# Designing a nanobody against a Saganbacteria ATP synthase delta/epsilon domain

This site asks a binder to pair with an exposed β-strand and cover a hydrophobic patch while accommodating lysines and acidic residues around it. The target is the ATP synthase F1 complex delta/epsilon subunit N-terminal domain-containing protein from Saganbacteria, and the binder is a 122-residue nanobody. All structures here are computer models, and every effect on binding is predicted from them, not measured.

Target sequence: MKAFDLEIIYPGKKAFSAKIVSLVAPALDGKLGILARHAPLLSLLRKGKLEAKQADGKEISFDLDSGLLRAENNRVQVFML

Starting nanobody: QVQLQESGGGSVQAGGSLKLSCAASGRTDDIENIGWFRQAPGQDREFVATINVLGIREYADSVKGRFTISRDNAKNTGYLQMNSLKPEDTAVYYCAASREFNGDGVEDIDYWGQGTQVTVSS

The predicted pose of the binder on its target:
Amino acid sequence: MKAFDLEIIYPGKKAFSAKIVSLVAPALDGKLGILARHAPLLSLLRKGKLEAKQADGKEISFDLDSGLLRAENNRVQVFML
Amino acid sequence: QVQLQESGGGSVQAGGSLKLSCAASGRTDDIENIGWFRQAPGQDREFVATINVLGIREYADSVKGRFTISRDNAKNTGYLQMNSLKPEDTAVYYCAASREFNGDGVEDIDYWGQGTQVTVSS
């Protein structure tokens, strides 16, 4: 599977970065799935769990209360609010 | 200058549960990741799970859905809840801590615990 960049950004804190092959995020209107070469999009995230899979089979998971997801240029940024 | 103290290991039947704890003490202010690796006899030490200071968790594919990692940053303590245990989970479990924000390999680990035995009987 093709990889893309994930960045998770907290206000005034470090950004977490990883190369991933898939992402599932808790958008306001349901779960949002993202793969490589995704179309540009901007989505508000509600309380829920974000999960991503790396090429080696490892899985990333974290809980968020709210956020903003921006996808473009084979990169996804999640801004924690 | 960081000491890791594991607890919670033991013997259980297949399908059972155990909860491991790892308390960090000493100069803990630059620890980014707390996690577990495990080593079965005759095998290399393998990654199990980590959690960083922001609560971002990583799991080996073999334990996803069965193990849950968490941490209490105020106590500098990590926890591994192990459910639906299988005989192949039998190993010495080592607490691991690293100053690397994304570190999850053996070579990225700065501090190791002494290990705690987990034995799962069929």

Numbering runs sequentially along each chain and follows no antibody scheme. At the start, the binder's CDR2 residues R57 and Y59 form backbone hydrogen bonds with target S61 and E59. Binder I56 lies against target I8, F16 and F62, while CDR3 reaches target K14 through S17, and K58. Every edit is to the binder, and each variant is built on the best design so far.

## The CDR2 strand and the CDR3 loop

The first variant is R57->Y + F101->Y. Binder R57, in CDR2, lies along target S61 and forms a salt bridge with D63, while binder F101, in CDR3, rests on target K14, A15 and F16. Think of the pair as a predicted downgrade to binding. The variant has no reliable modelled placement and is dropped. Losing a charge or adding a hydroxyl beside the hydrophobic patch could be responsible, but the two cannot be separated here.

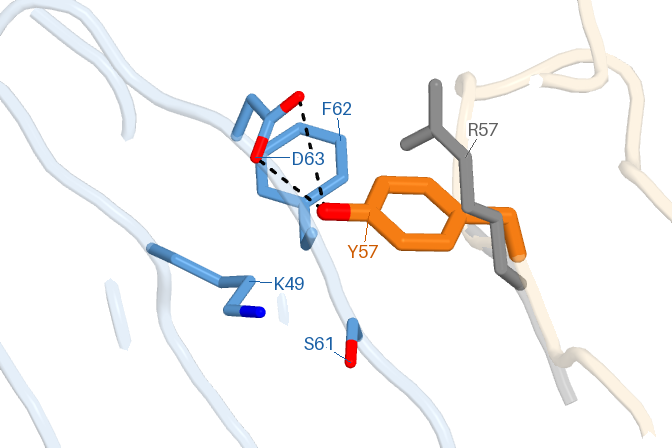
R57->Y near target K49, S61, F62 and D63, with the old side chain in gray, the new one in orange and target residues in blue. Only one of the repeated predictions is pictured each time, with dashes for its possible hydrogen bonds; only those that persist from model to model count as bonds in the text.

F101->L, on its own, replaces the ring that covers target K14, A15 and F16. One would expect this variant to bind more tightly than the starting design. Leucine keeps K14 and F16 but gives up A15, and binder E58 gains contact with target K58. A smaller aliphatic group may settle more easily beside the target's phenyl ring. The edit is carried forward.

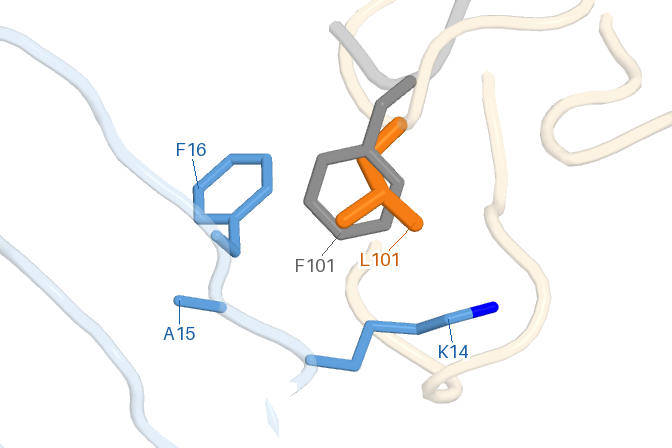
F101->L beside target K14, A15 and F16.

R57->Q changes the residue that pairs with the target's S61 backbone and forms a salt bridge with D63. If this edit were made, binding would probably be compromised, the prediction indicates. No dependable pose emerges, and arginine stays. Glutamine can make the same backbone bond, so the missing positive charge is a plausible cause.

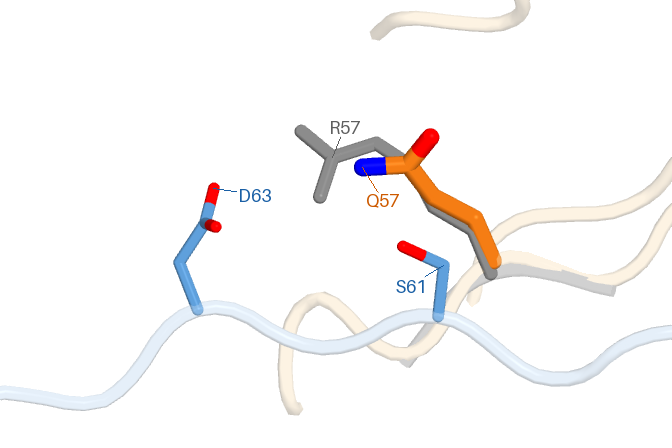
R57->Q near target S61 and D63.

## CDR2 across the hydrophobic patch

G55->A adds a methyl group to a CDR2 residue that only grazes target S61 and F62. When it is introduced, predicted binding declines sharply. The model cannot place the variant with confidence, and glycine is kept. Such faint starting contacts do not explain so large an effect.

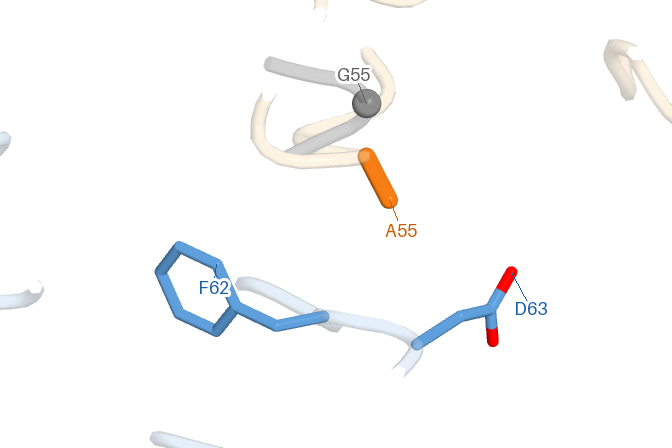
G55->A near target F62 and D63.

I56->V shortens the side chain seated among target I8, F16 and F62. Think of it as a neutral edit for predicted binding. Valine holds F16 and F62 but no longer reaches I8, and binder L101 loses target K14. A compact, β-branched hydrophobe apparently suffices, though with no gain the design retains isoleucine.

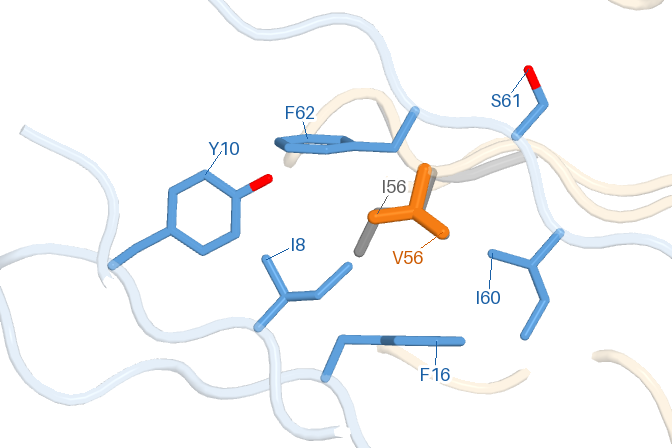
I56->V among target I8, F16, I60 and F62.

L54->W enlarges a CDR2 residue that leans on target Y10 and hydrogen-bonds to it through the binder backbone. One would expect this variant to bind far more weakly than the best design so far. It yields no trustworthy pose and is discarded. The indole may be too bulky for the space beside the target's Y10 loop.

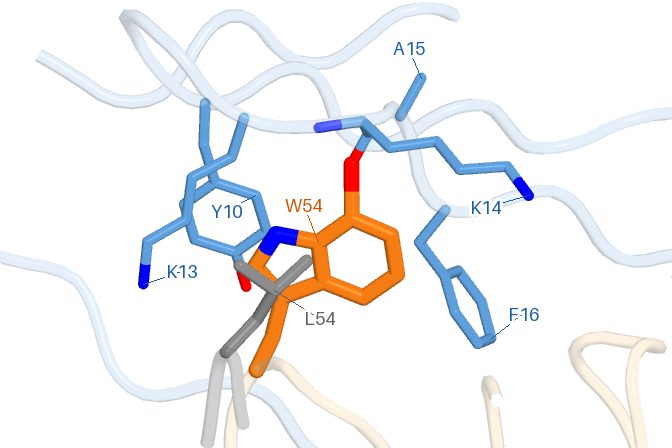
L54->W beside target Y10, K13 and K14.

E58->I replaces a CDR2 glutamate lying against target K58 and I60. If this edit were made, binding would probably be greatly improved, according to the model. Isoleucine touches the same residues, while binder L54 loses its backbone bond to target Y10. Glutamate had made no salt bridge with the lysine, so it was probably shedding water for little return. A hydrocarbon better suits I60 and the aliphatic stem of K58, and the edit joins the design.

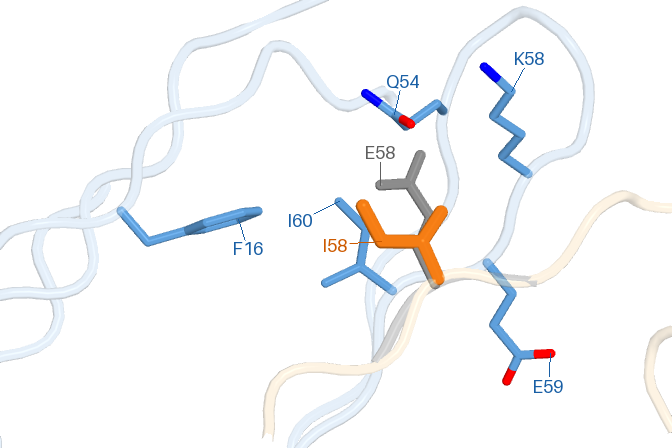
E58->I among target F16, Q54, K58 and I60.

I56->E puts a carboxylate where isoleucine now meets target F16 and F62. When it enters the best design so far, predicted binding falls steeply. No convincing complex is found, and the edit is rejected. Burying a charge against phenyl rings, with nothing to compensate it, is the likely cost.

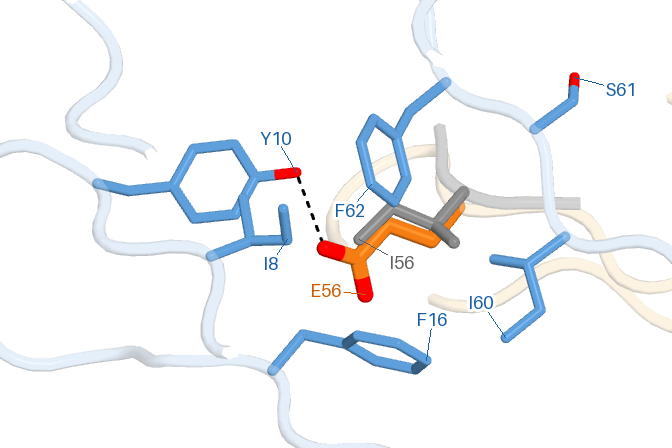
I56->E facing target I8, F16 and F62.

R57->G removes the side chain from a residue whose steady contact is now just the backbone bond to target S61. Think of it as a large predicted downgrade to binding. Its placement is uncertain, and arginine remains. Glycine removes the positive charge and also favors β-structure poorly, so it may loosen the segment that pairs with the target.

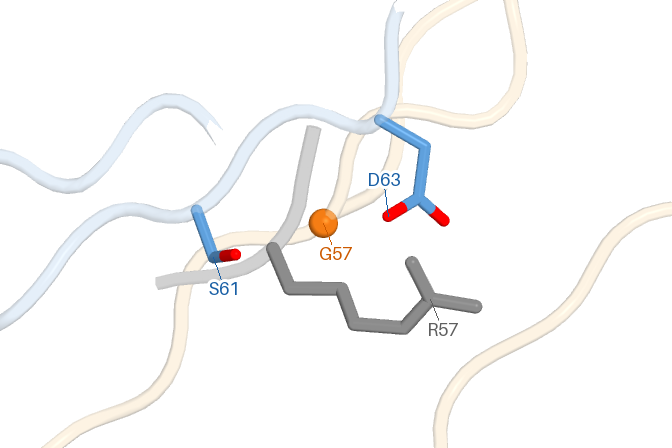
R57->G near target S61 and D63.

## The charged rim of the site

L54->F + G105->E alters both CDR2 and CDR3. Binder L54 currently touches target Y10 and K14, while binder G105 has no consistent contact. One would expect this variant to bind more tightly than the best design so far. F54 lies against target Y10 and K13, and E105 forms a salt bridge with target K58, despite sitting near the like-charged target D56. Binder I58 also gains target F16. The ring, the ion pair or a shift in seating could each contribute, and both edits are carried forward.

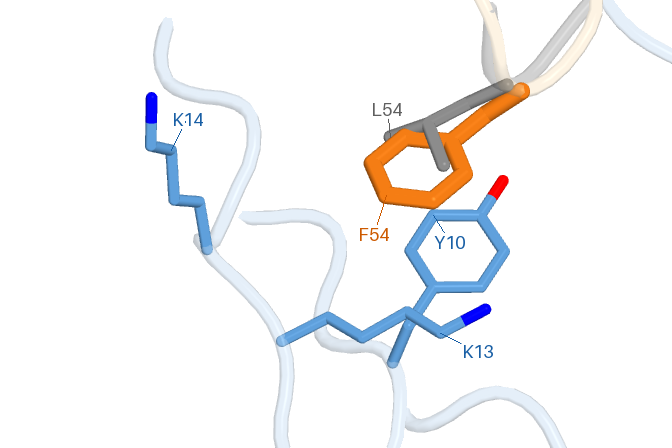
L54->F beside target Y10, K13 and K14.

E105->Q neutralizes the glutamate that sits between target K58 and D56. If this edit were made, predicted binding would probably be untouched. Glutamine only brushes K58, so the salt bridge goes, but so does the repulsion from D56. These effects may cancel, which argues against crediting the salt bridge alone for the preceding gain. E105 stays.

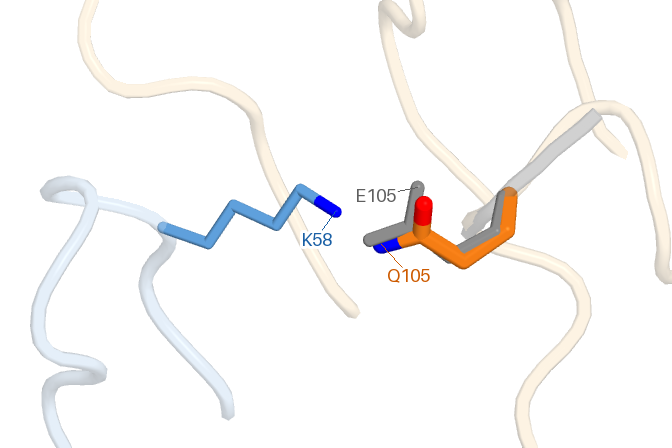
E105->Q near target K58.

R57->K exchanges one basic side chain for another at the backbone pairing with target S61. When it is introduced, predicted binding holds steady. Lysine preserves the backbone bond but is not adopted. Set beside glutamine and glycine, it suggests that a long, positive side chain suits this position, perhaps through loose attraction to target D63 even without a steady salt bridge.

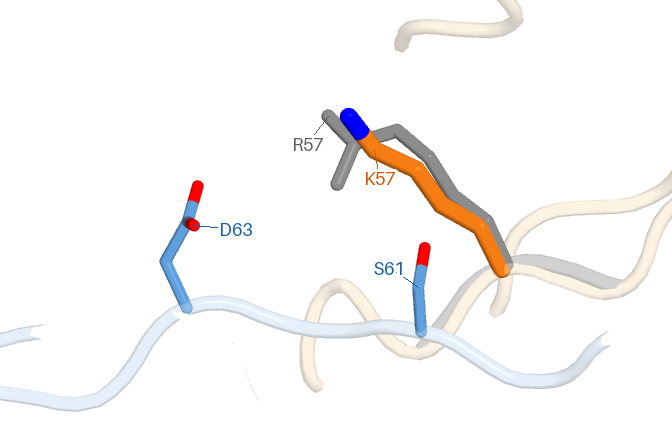
R57->K near target S61 and D63.

## CDR2 and its neighbors on the target

I58->Y places a phenol where isoleucine meets target F16, K58 and I60. Think of it as a severe downgrade to predicted binding. The variant finds no well-defined pose and is set aside. This space seems to suit a compact hydrophobe, and a long, rigid ring may force the paired strands apart.

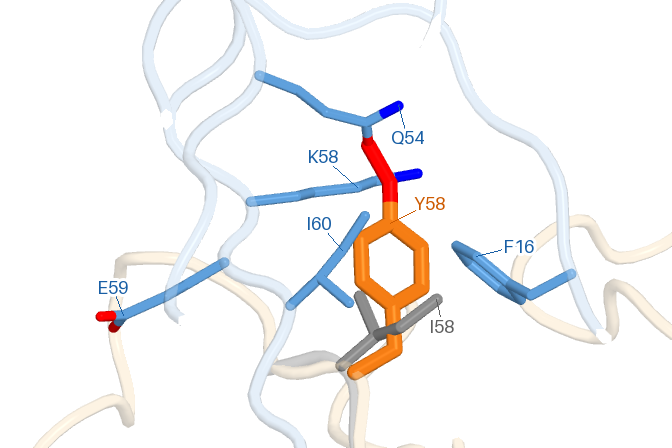
I58->Y among target F16, Q54, K58 and I60.

G55->R adds a long, charged side chain where glycine skims target S61 and F62. One would expect this variant to bind about as tightly as the best design so far. Arginine itself remains marginal, but other contacts shift. Binder E32 forms a salt bridge with target K13, and binder N52 and F54 engage target A15. Meanwhile, binder I58 loses target I60, and binder L101 loses target K14 and F16. Gains and losses may balance, and glycine is retained.

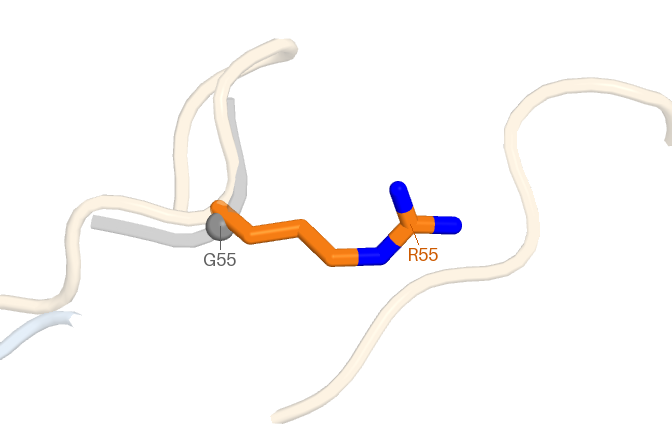
G55->R, with no target residue close enough to be drawn.

G55->H tries a ring at the same glycine, on the fringe of target S61 and F62. If this edit were made, binding would probably be unchanged, the model suggests. Histidine makes equally little contact, presumably facing solvent, and is not taken up.

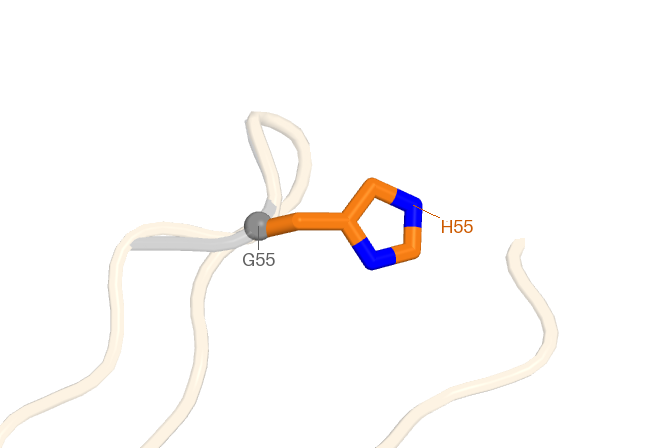
G55->H, with no target residue near enough to show.

G55->K again replaces the glycine that grazes target S61 and F62. When it is introduced, predicted binding stays level, and the design keeps glycine. Lysine hardly meets the target. Binder N52, F54 and I56 gain target A15, while binder I58 and L101 lose the same contacts as with arginine. Since larger residues are tolerated, simple crowding is a poor explanation for the alanine result. Alanine was tested in an earlier design, and the discrepancy remains unexplained.

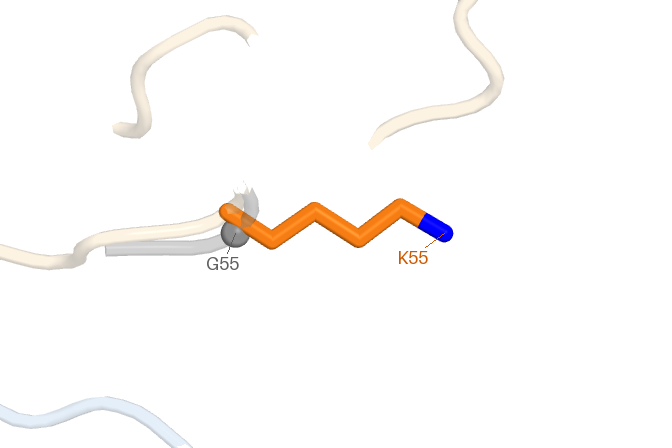
G55->K, with no target residue within drawing range.

N52->F + I58->N changes both ends of this CDR2 stretch. Binder N52 only just reaches target F16, while binder I58 contacts target F16, K58 and I60. Think of the pair as a major predicted downgrade to binding. F52 now rests on F16, and N58 keeps I60 and hydrogen-bonds to target Q54. Salt bridges appear from binder E32 to target K13 and from binder R57 to target D63. However, binder L101 and N102 both lose target F16, and N102 loses its bond to the target's S17 backbone. The new ring may displace CDR3, or asparagine may be too polar for its place. Neither edit can be singled out, and neither is kept.

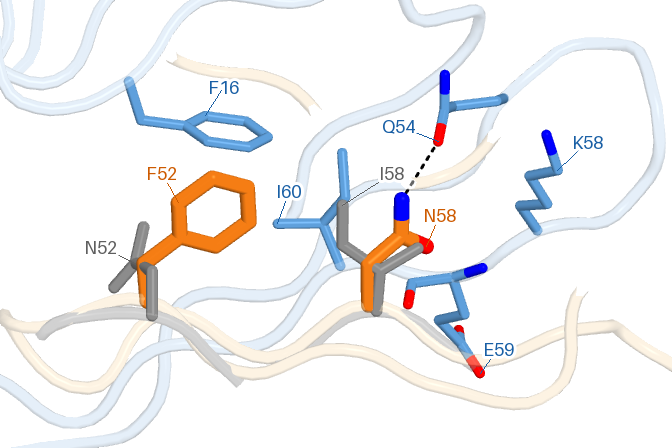
N52->F + I58->N near target F16, Q54, K58 and I60.

F54->A removes the ring lying against target Y10 and K13. One would expect this variant to bind roughly as tightly as the best design so far. Alanine still touches Y10, which also gains contact with binder I56 and a hydrogen bond from binder E32. Binder I58 loses target I60, and binder L101 loses target K14 and F16. The ring appears dispensable, perhaps because neighbors compensate, but without an improvement F54 remains.

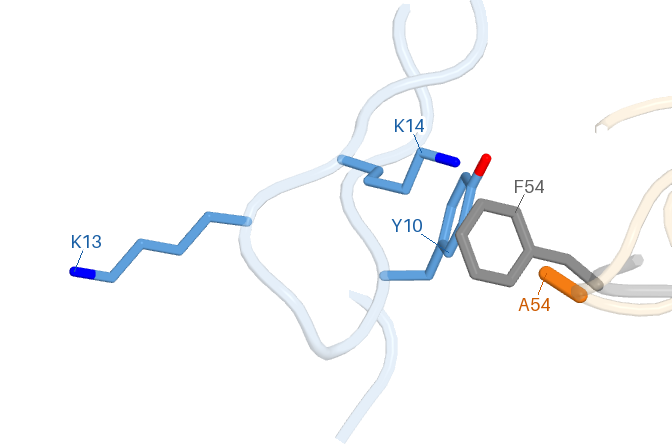
F54->A beside target Y10, K13 and K14.

I56->M puts a longer, unbranched hydrophobe against target I8, F16 and F62. If this edit were made, predicted binding would probably be badly compromised. Methionine keeps those contacts and adds target I60, while binder L101 gains target Y10, so the contacts do not account for the loss. Given valine's tolerance, β-branching may help hold this segment in shape. Isoleucine stays.

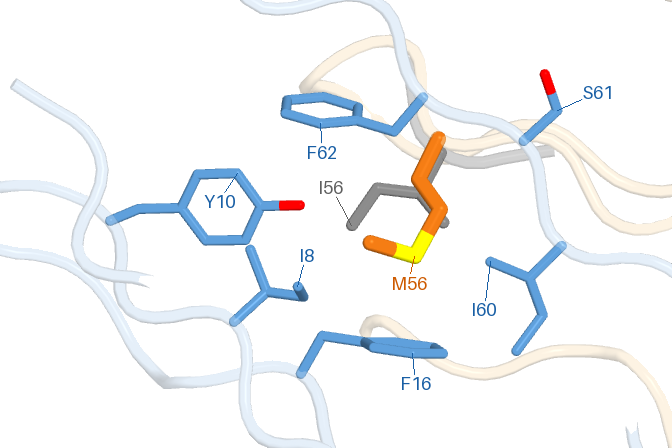
I56->M among target I8, F16, I60 and F62.

## The assembled interface

The best design overall carries L54->F + E58->I + F101->L + G105->E. Its interface is modelled with confidence, and it is predicted to bind far better than the starting nanobody.

Final sequence: QVQLQESGGGSVQAGGSLKLSCAASGRTDDIENIGWFRQAPGQDREFVATINVFGIRIYADSVKGRFTISRDNAKNTGYLQMNSLKPEDTAVYYCAASRELNGDEVEDIDYWGQGTQVTVSS

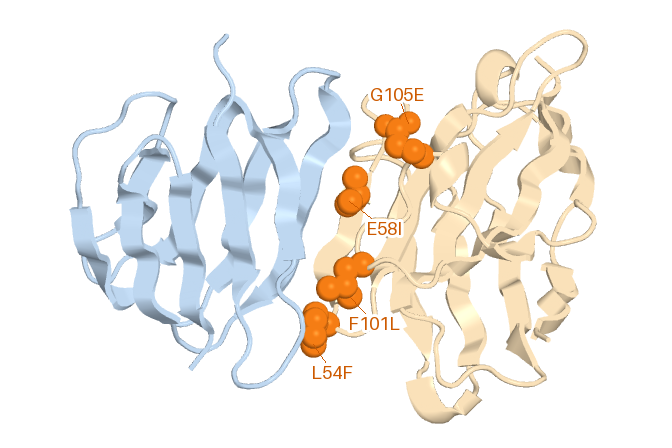
The whole final complex, with the target in pale blue, the binder in pale orange and the side chains that differ from the start as orange spheres.

## What this target wants from a binder

The predictions favor a CDR2 strand that pairs with target S61 and E59 through the backbones of binder positions 57 and 59, with arginine or lysine at 57. Compact hydrophobes carry the center: isoleucine or valine at binder 56 against target F16 and F62, and isoleucine at binder 58 against target F16, K58 and I60. In CDR3, leucine is favored over phenylalanine at 101. Binder N102 at target F16 and S17, and binder F47 and D104 at target K58, are present from the start and were never varied.

The rim is more permissive in these models. Binder 54 accepts phenylalanine or alanine, and 105 accepts glutamate or glutamine. Position 55 tolerates arginine, histidine or lysine without gaining from them.

The predictions disfavor glutamate or methionine at binder 56, glutamine or glycine at 57, glutamate or tyrosine at 58, and tryptophan at 54. Alanine at 55 also warrants caution, as do the pairs R57->Y + F101->Y and N52->F + I58->N. Above all, they favor a well-fitted nonpolar center beside the paired strands, and extra contacts alone do not reliably improve predicted binding.